# Shaping a minibinder against a STAS domain

The starting design was an 86-residue minibinder that laid three helices against a mostly helical face of its target, a STAS domain-containing protein from Intrasporangiaceae.

Target sequence: MTAIDESATYARSTTLREASLTQDLLGLRSTVADVLLSHAGRVVVDVSDLDRPSSSAVAALLWAKRSCARAGVEFEVRGARTSNRDVLRRCGLRLGDGGRQ

Starting design: NEEEEEKAIKFIAKFITTELKINIKEEAEDDKLSKKEKKEIKKILKEFAKDLKSGKGKDRKKLKILLEMFREEYPYYKKELKKLKK

Co-folded model of the target and the binder:
């Protein structure tokens, strides 16, 4: 039997942009909270608008990684520019290829 | 106030430092990191902590939100910090 499990395949995504990072932090916090409360889905954070990730953006990503890991929720960073991938990976962030080529 | 902002920045920098140390330990088992690479990661962390401090004043709301987020994780993270201090 192949039941569609929306919670298992559904990604909850949010975006971090440097110009609006304060507002985006609230969105990230809300997205993670929603997934952890429902125990449904996974968290994806799009960073394609970051030219060079600020320390605040990296701190937010590490916070999300740790929150998701504590709850057993999958977490990945999407859209990292080539110049930023090594720095983000060395910070311990999982970089996915989902949806962006 | 500025004194509490400085303490918050130091707490955030400490959590980032601890997260990187945990990753280095885990990477050493799966994807060995050289002594040189571990040193570079520590250098990156120092630069991140400096960036957080330079964001004072105009980014105060951002820092408060970050502090609230990290305070939620601090009790769990504190146990991991003690394991790494040996």
């Amino acid at each position: 039997m192949t039941a569609i499990d929306e919670s298992a395949t559904y990604a909850r995504s949010t975006t971090l942009r440097e110009a609006s990072l304060t507002q985006d932090l609230l969105g990230l916090r809300s997205t993670v909270a929603d997934v952890l409360l429902s125990h449904a889905g996974r968290v994806v954070v799009d960073v394609s608008d970051l030219d060079r990730p600020s320390s605040s953006a990296v701190a937010a990503l590490l916070w999300a990684k740790r929150s998701c890991a504590r709850a057993g929720v999958e977490f990945e960073v999407r859209g990292a520019r080539t110049s930023n991938r090594d720095v983000l990976r060395r910070c311990g962030l999982r970089l996915g290829d989902g949806g962006r080529q | 106030n500025e004194e509490e902002e400085e303490k918050a920045i130091k707490f955030i920098a400490k959590f980032i430092t601890t997260e990187l140390k945990i990753n280095i330990k885990e990477e050493a088992e799966d994807d060995k990191l050289s002594k040189k690479e571990k040193k570079e990661i520590k250098k990156i962390l120092k630069e991140f902590a400096k960036d957080l401090k330079s964001g004072k004043g105009k980014d105060r709301k951002k820092l408060k939100i970050l502090l609230e987020m990290f305070r939620e994780e601090y009790p769990y993270y504190k146990k991991e910090l003690k394991k790494l201090k040996k």

Binder helix 1 lay over target A59 and L62, helix 2 reached from target R90 to S55, and helix 3 covered target L25, R29 and W63. All structures and outcomes here were computed, and none was measured.

Each step made substitutions in the reference, the best binder so far. In every contact described, the residue being touched belongs to the target.

## Step 1

The substitutions were E to W at position 19, L to Y at 20, L to T at 52 and E to W at 68. E19 had formed salt bridges with target K65 and R66, and E68 with R29. L20 had touched C91, while L52 grazed S55 and S56.

This variant was predicted to bind worse. W19 and Y20 both met target L62, but the new packing probably could not repay the lost salt bridges.

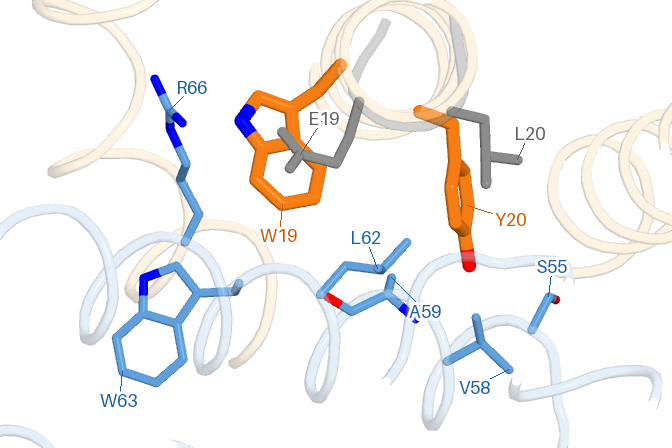
E to W at position 19 and L to Y at 20, overlaid near target L62 and R66, with old side chains gray, new ones orange and target residues blue. Dashes in these pictures mark polar contacts in a single prediction; the discussion ignores those that don't recur across predictions.

## Step 2

Next came I to Y at position 41, D to Y at 51, I to N at 65 and E to Q at 68. I41 had touched target R90, D51 had met S55, I65 had covered L25 and L26, and E68 had paired with R29.

Predicted binding was far worse. No reliable pose emerged, though losing both nonpolar packing and a charge on helix 3 may have contributed.

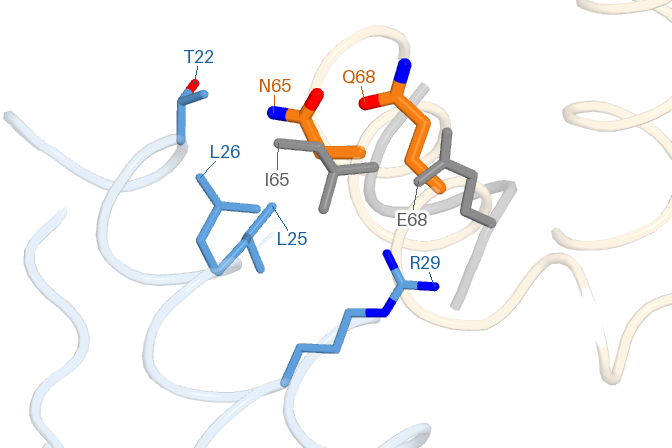
I to N at position 65 and E to Q at 68, laid onto the earlier pose near target L25, L26 and R29.

## Step 3

I to V at position 16 shortened a side chain resting on target A59 and L62, while E to F at 37 replaced a salt-bridge partner of R90.

The pair was predicted to be harmless but no improvement, so the reference stayed. V16 still reached A59, and F37 lay against R90, perhaps trading charge attraction for comparable packing.

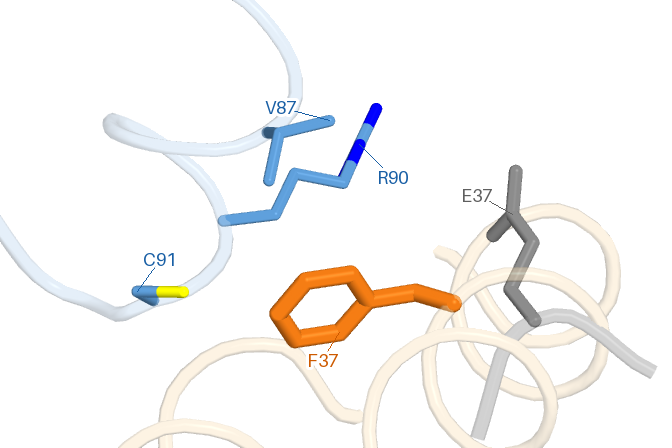
E to F at position 37, overlaid beside target R90.

## Step 4

This step combined I to D at position 41, L to M at 52, K to S at 62 and I to L at 65. I41 had leaned on target R90, and L52 had skimmed S55 and S56. K62 had covered L21, L25 and S56, and I65 had met L25 and L26.

The combination was predicted to bind better and became the reference. D41 formed a salt bridge with R90, M52 settled against S55 and S56, the S62 backbone hydrogen-bonded to T22, and L65 also reached R29. Charge pairing and a closer fit plausibly helped, though no substitution could be credited alone.

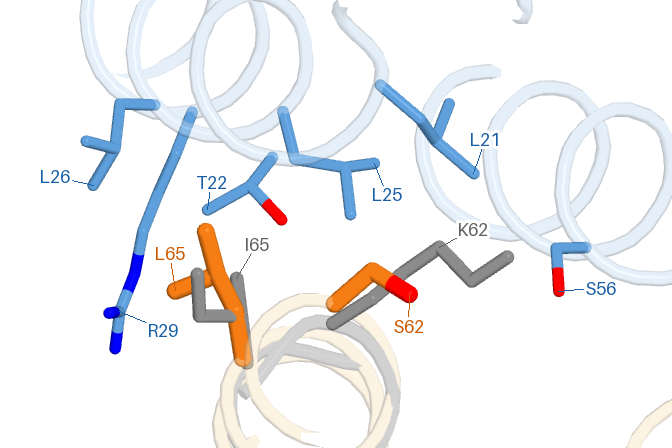
K to S at position 62 and I to L at 65, near target T22, L25 and R29.

## Step 5

The substitutions were E to R at position 37, F to V at 48, D to E at 59 and L to M at 66. E37 had grazed target R90, and F48 had spanned S54, S55, V58, V87 and C91. D59, in a loop, had hydrogen-bonded to T22, while L66 touched L25, S56 and A60.

Together they were predicted to be very harmful. R37 met R90, but V48 kept only S55, E59 let go of T22, and M66 lost A60. Valine was probably too small to replace the ring.

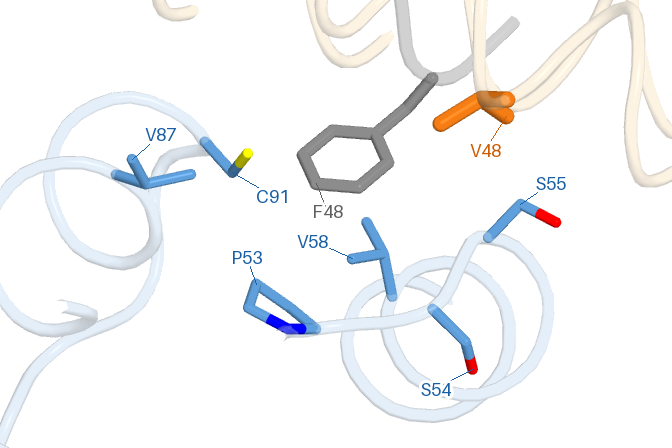
F to V at position 48, among target S55, V58, V87 and C91.

## Step 6

Here I to L at position 16 joined D to I at 41, F to I at 48 and K to I at 58. Previously, I16 touched target A59, D41 paired with R90, F48 bridged V58 and V87, and K58 hydrogen-bonded to S55.

The design was predicted to bind worse. L16 added L62, but I48 reached only S55 and V58, and the salt bridge and hydrogen bond disappeared. Those losses likely outweighed the gains.

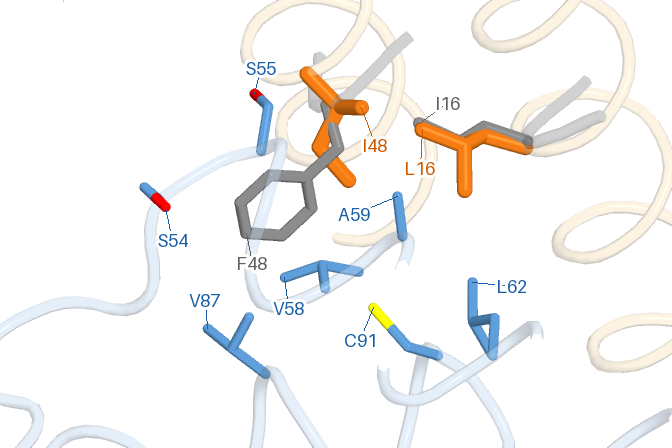
F to I at position 48 and I to L at 16, near target V58, A59 and L62.

## Step 7

D to G at position 51 came with Y to L at 76. D51 had hydrogen-bonded to target S55, and Y76 had rested on R70.

The prediction was for much worse binding. L76 kept R70, whereas G51 hardly reached S55. Glycine offers no side chain for bonding and may also have loosened helix 2.

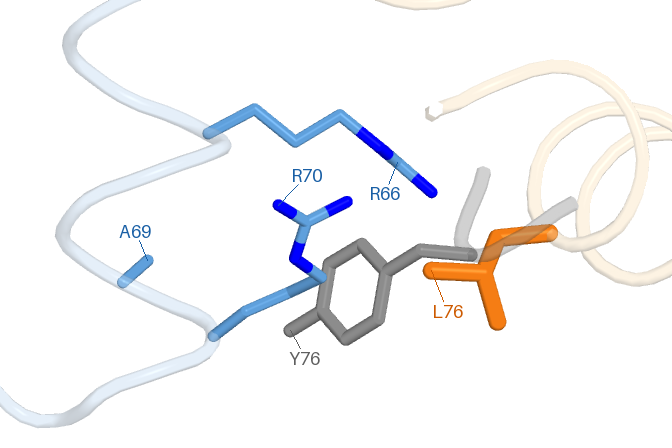
Y to L at position 76, beside target R66 and R70.

## Step 8

Next were E to Y at position 26, D to T at 51, L to Y at 66 and E to Q at 68. E26 had brushed target R66, D51 had bonded to S55, L66 had sat against L25, S56 and A60, and E68 had paired with R29.

This set was predicted to be strongly harmful. Without a dependable pose, crowding by the tyrosine at 66 remained only a possible explanation.

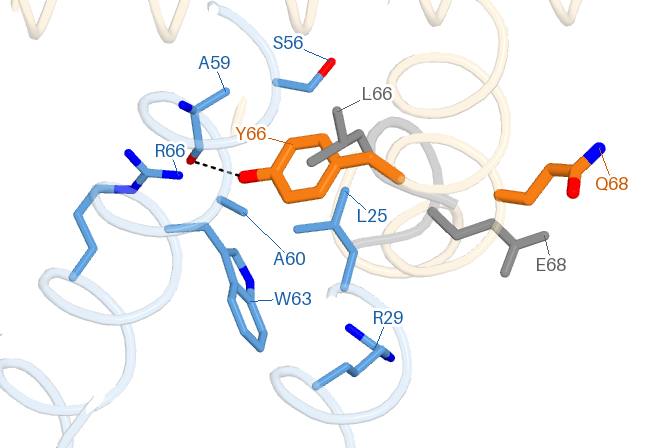
L to Y at position 66 and E to Q at 68, near target L25, R29 and A60.

## Step 9

The variant carried I to L at position 12, E to A at 37, L to F at 66 and Y to R at 77. I12 and E37 had lightly touched target A59 and R90, respectively. L66 had nestled by A60, and Y77 against R66.

It was predicted to bind far worse and could not be placed with confidence. Extra bulk at 66, or repulsion between binder R77 and target R66, might have been responsible.

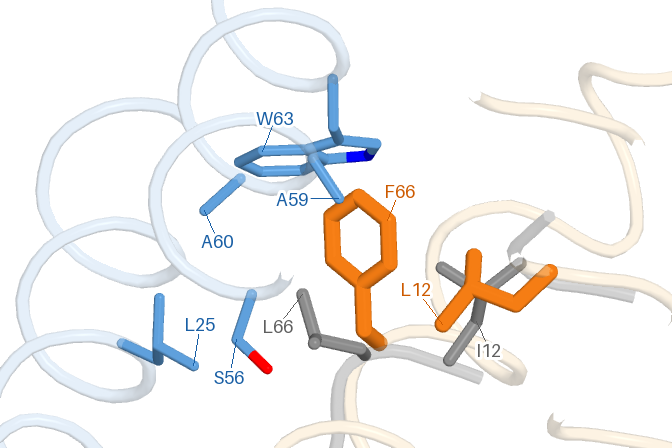
L to F at position 66 and I to L at 12, near target L25, A59 and A60.

## Step 10

E to D at position 37 accompanied D to N at 51. E37 had scarcely reached target R90, while D51 hydrogen-bonded to S55.

These substitutions were predicted to be harmful. D37 gained a salt bridge with R90, but N51 only grazed S55, and binder K58 lost its bond to that serine. The bonds around S55 seemed to matter more than another charge pair.

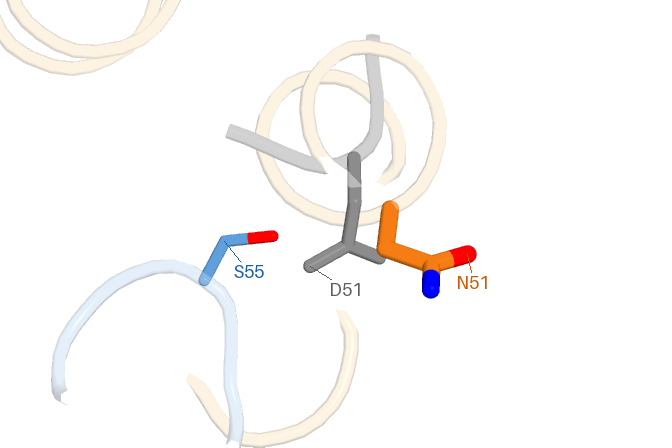
D to N at position 51, beside target S55.

## Step 11

This step made E to A at position 19, E to K at 26, D to V at 41 and L to E at 66. E19 had paired with target K65 and R66, and D41 with R90. E26 had skimmed R66, and L66 had touched L25, S56 and A60.

Much worse binding was predicted, with no trustworthy pose. Removing acids opposite basic residues, while putting a charge into a largely nonpolar site, was a likely cause.

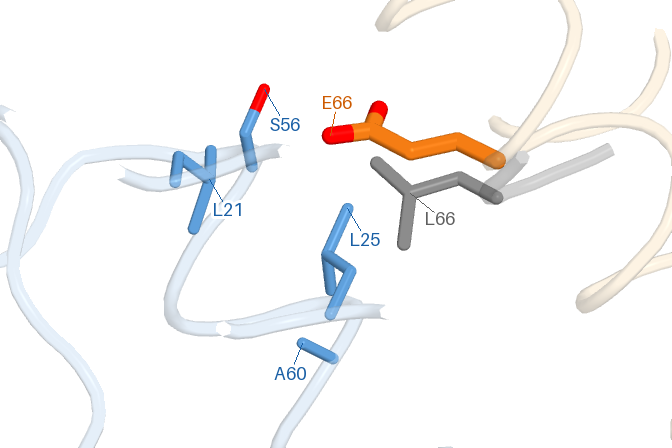
L to E at position 66, laid onto the earlier pose near target L25 and A60.

## Step 12

The substitutions were I to T at position 16, D to Y at 41, S to D at 62 and F to W at 70. I16 had met target A59, D41 had paired with R90, S62 had contacted L21 and T22, and F70 had covered A59 and W63.

The result was predicted to bind worse. D62 hydrogen-bonded to T22 and W70 to the A59 backbone. However, the R90 salt bridge vanished and binder F48 lost S54 and V87, which perhaps cost more.

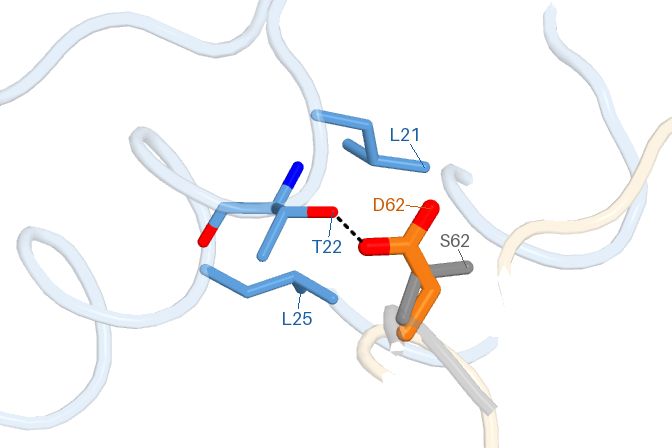
S to D at position 62, near target L21, T22 and L25.

## Step 13

K to I at position 38 was paired with F to L at 70. K38 had made no lasting target contact, while F70 lay against A59 and W63.

The pair was predicted to be helpful, and both entered the reference. I38 stayed off the target, and L70 touched only W63. On helix 1, I16 gained S55 and L20 gained L62 and C91, although E19 lost its bridge to K65. The smaller leucine may have let that helix settle, but its effect was not isolated.

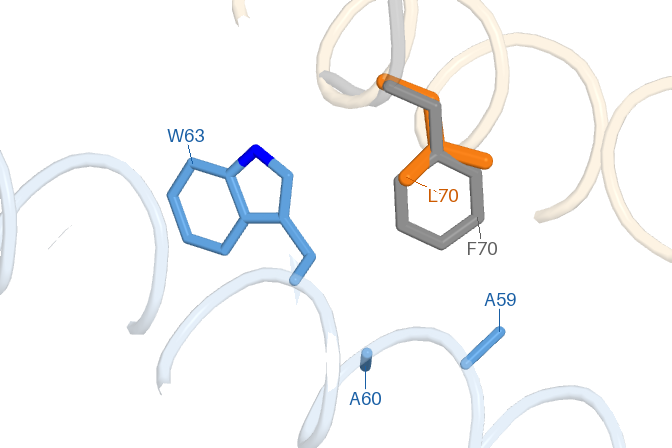
F to L at position 70, near target A59 and W63.

## Step 14

Next came I to V at position 16 and K to S at 61. In this reference, I16 touched target S55 and A59, and K61 grazed T22.

Predicted binding was worse. S61 met T22, but V16 kept only A59, and binder L20 lost L62. Valine had appeared tolerable in step 3, so either isoleucine's reach now mattered more or the accompanying substitutions made the difference.

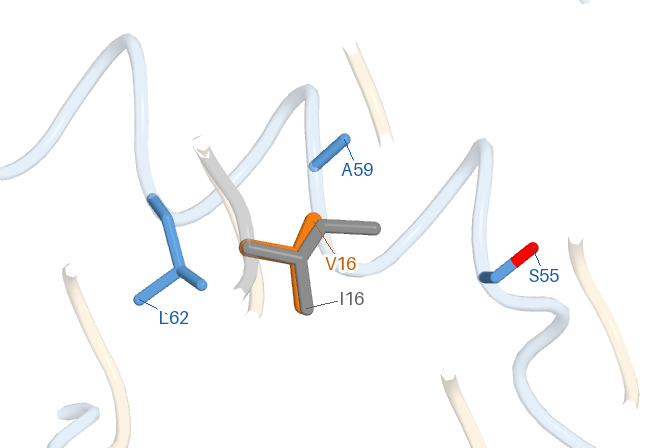
I to V at position 16, near target S55, A59 and L62.

## Step 15

Here D to I at position 41 joined F to L at 48, M to Q at 52 and S to D at 62. D41 had paired with target R90, and F48 had stretched from S54 to V87 and C91. M52 had covered S55 and S56, and S62 had met L21 and T22.

The set was predicted to be harmful. D62 kept its partners, but I41 and Q52 lost steady contact, and L48 left V87 and C91 for target R52 and P53. Helix 2 had probably lost part of its grip.

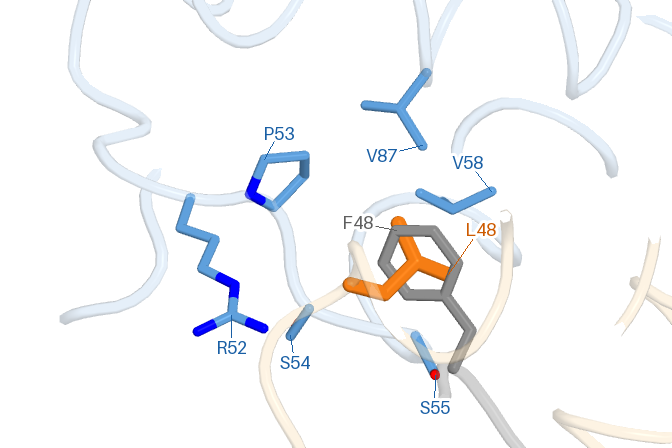
F to L at position 48, overlaid near target P53, V58 and V87.

## Step 16

The variant combined I to V at position 12, F to L at 48, K to E at 58 and L to F at 66. I12 had brushed target A59, F48 had bridged V58 and V87, K58 had bonded to S55, and L66 had touched L25, S56, A59 and A60.

It was predicted to bind much worse. V12 and E58 made no stable contact, L48 held only S55 and V58, and F66 exchanged L25 and S56 for W63. Ring and leucine were apparently not interchangeable between these sites.

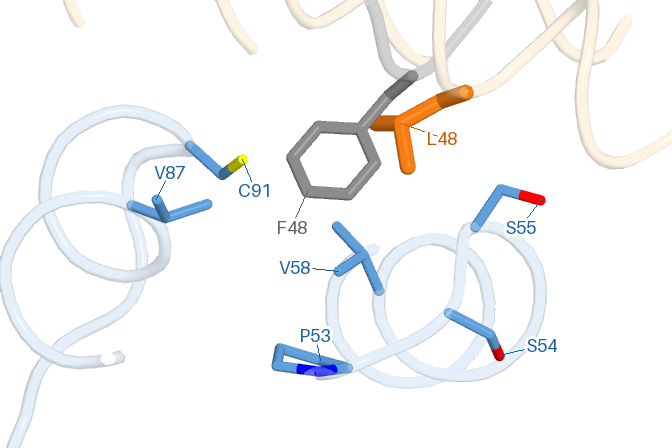
F to L at position 48, among target S55, V58 and C91.

## Step 17

I to L at position 44 came with L to H at 45. I44 had rested on target V87 and R90, while L45 had no consistent partner.

Predicted binding was essentially unchanged, and the reference stayed. L44 preserved the packing, and H45 hydrogen-bonded to the R90 backbone, perhaps only repaying the cost of shedding water.

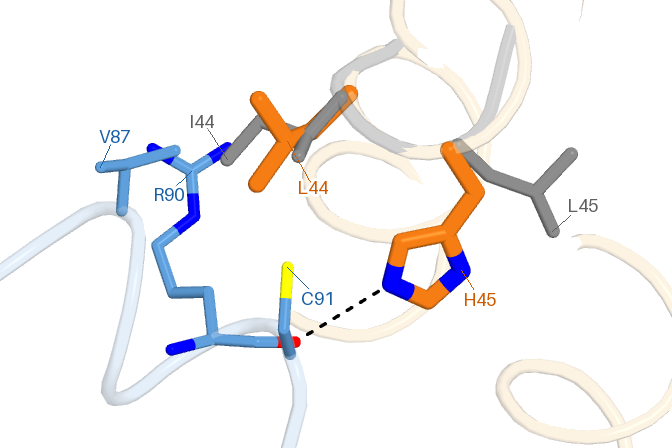
I to L at position 44 and L to H at 45, near target V87 and R90.

## Step 18

The substitutions were E to Q at position 37, D to Y at 51, M to Q at 52 and S to H at 62. E37 had skimmed target R90, D51 and M52 had hydrogen-bonded to S55, and S62 had contacted L21 and T22.

They were predicted to be severely harmful. Q37 still grazed R90, Q52 and H62 bonded to S56, and Y51 moved onto target R52, P53 and S54. The new contacts apparently could not replace aspartate's bonds to S55.

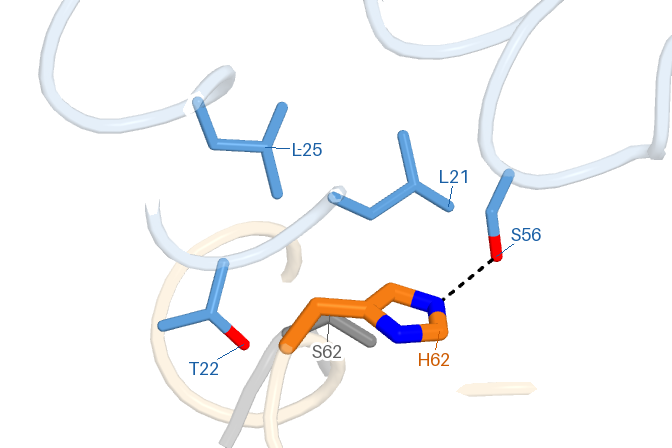
S to H at position 62, near target T22, L25 and S56.

## What the target favored

The best design came from step 13 and was predicted to bind far better than the start. It carried D41, M52, S62 and L65 from step 4, plus I38 and L70.

Final design: NEEEEEKAIKFIAKFITTELKINIKEEAEDDKLSKKEIKEDKKILKEFAKDMKSGKGKDRKSLKLLLEMLREEYPYYKKELKKLKK

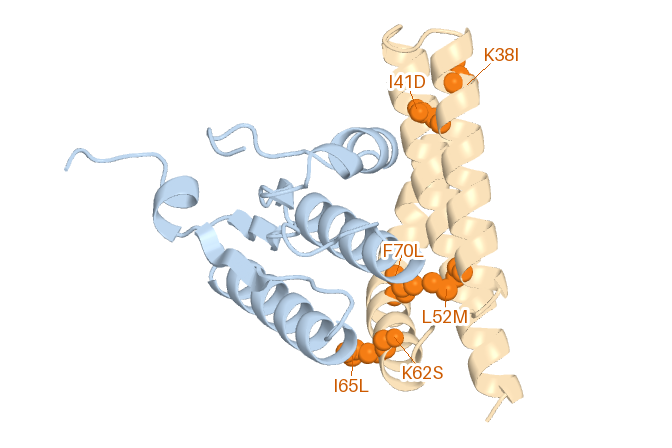
The final complex, with the target pale blue, the binder pale orange and side chains that differ from the start as orange spheres.

Because substitutions always came in groups, the preferences at single positions were inferences. The predictions favored a nonpolar center, with binder F48 spanning target V58, V87 and C91, and binder L66 fitting against L25 and A60. Around it, binder I16 and L20 covered target A59 and L62, while M69 and L70 met W63.

At the edges, they favored matched polar groups. Binder D51, K58 and the M52 backbone hydrogen-bonded to target S55, and D59 and the backbone of the small S62 to T22. Binder acids faced target arginines: D41 paired with R90, E19 with R66, E68 and E72 with R29, and E73 with R70.

The predictions argued against shrinking binder F48, replacing L66 with a ring, a charge or methionine, and giving up D41 or D51. New contacts elsewhere did not rescue designs that had lost those anchors.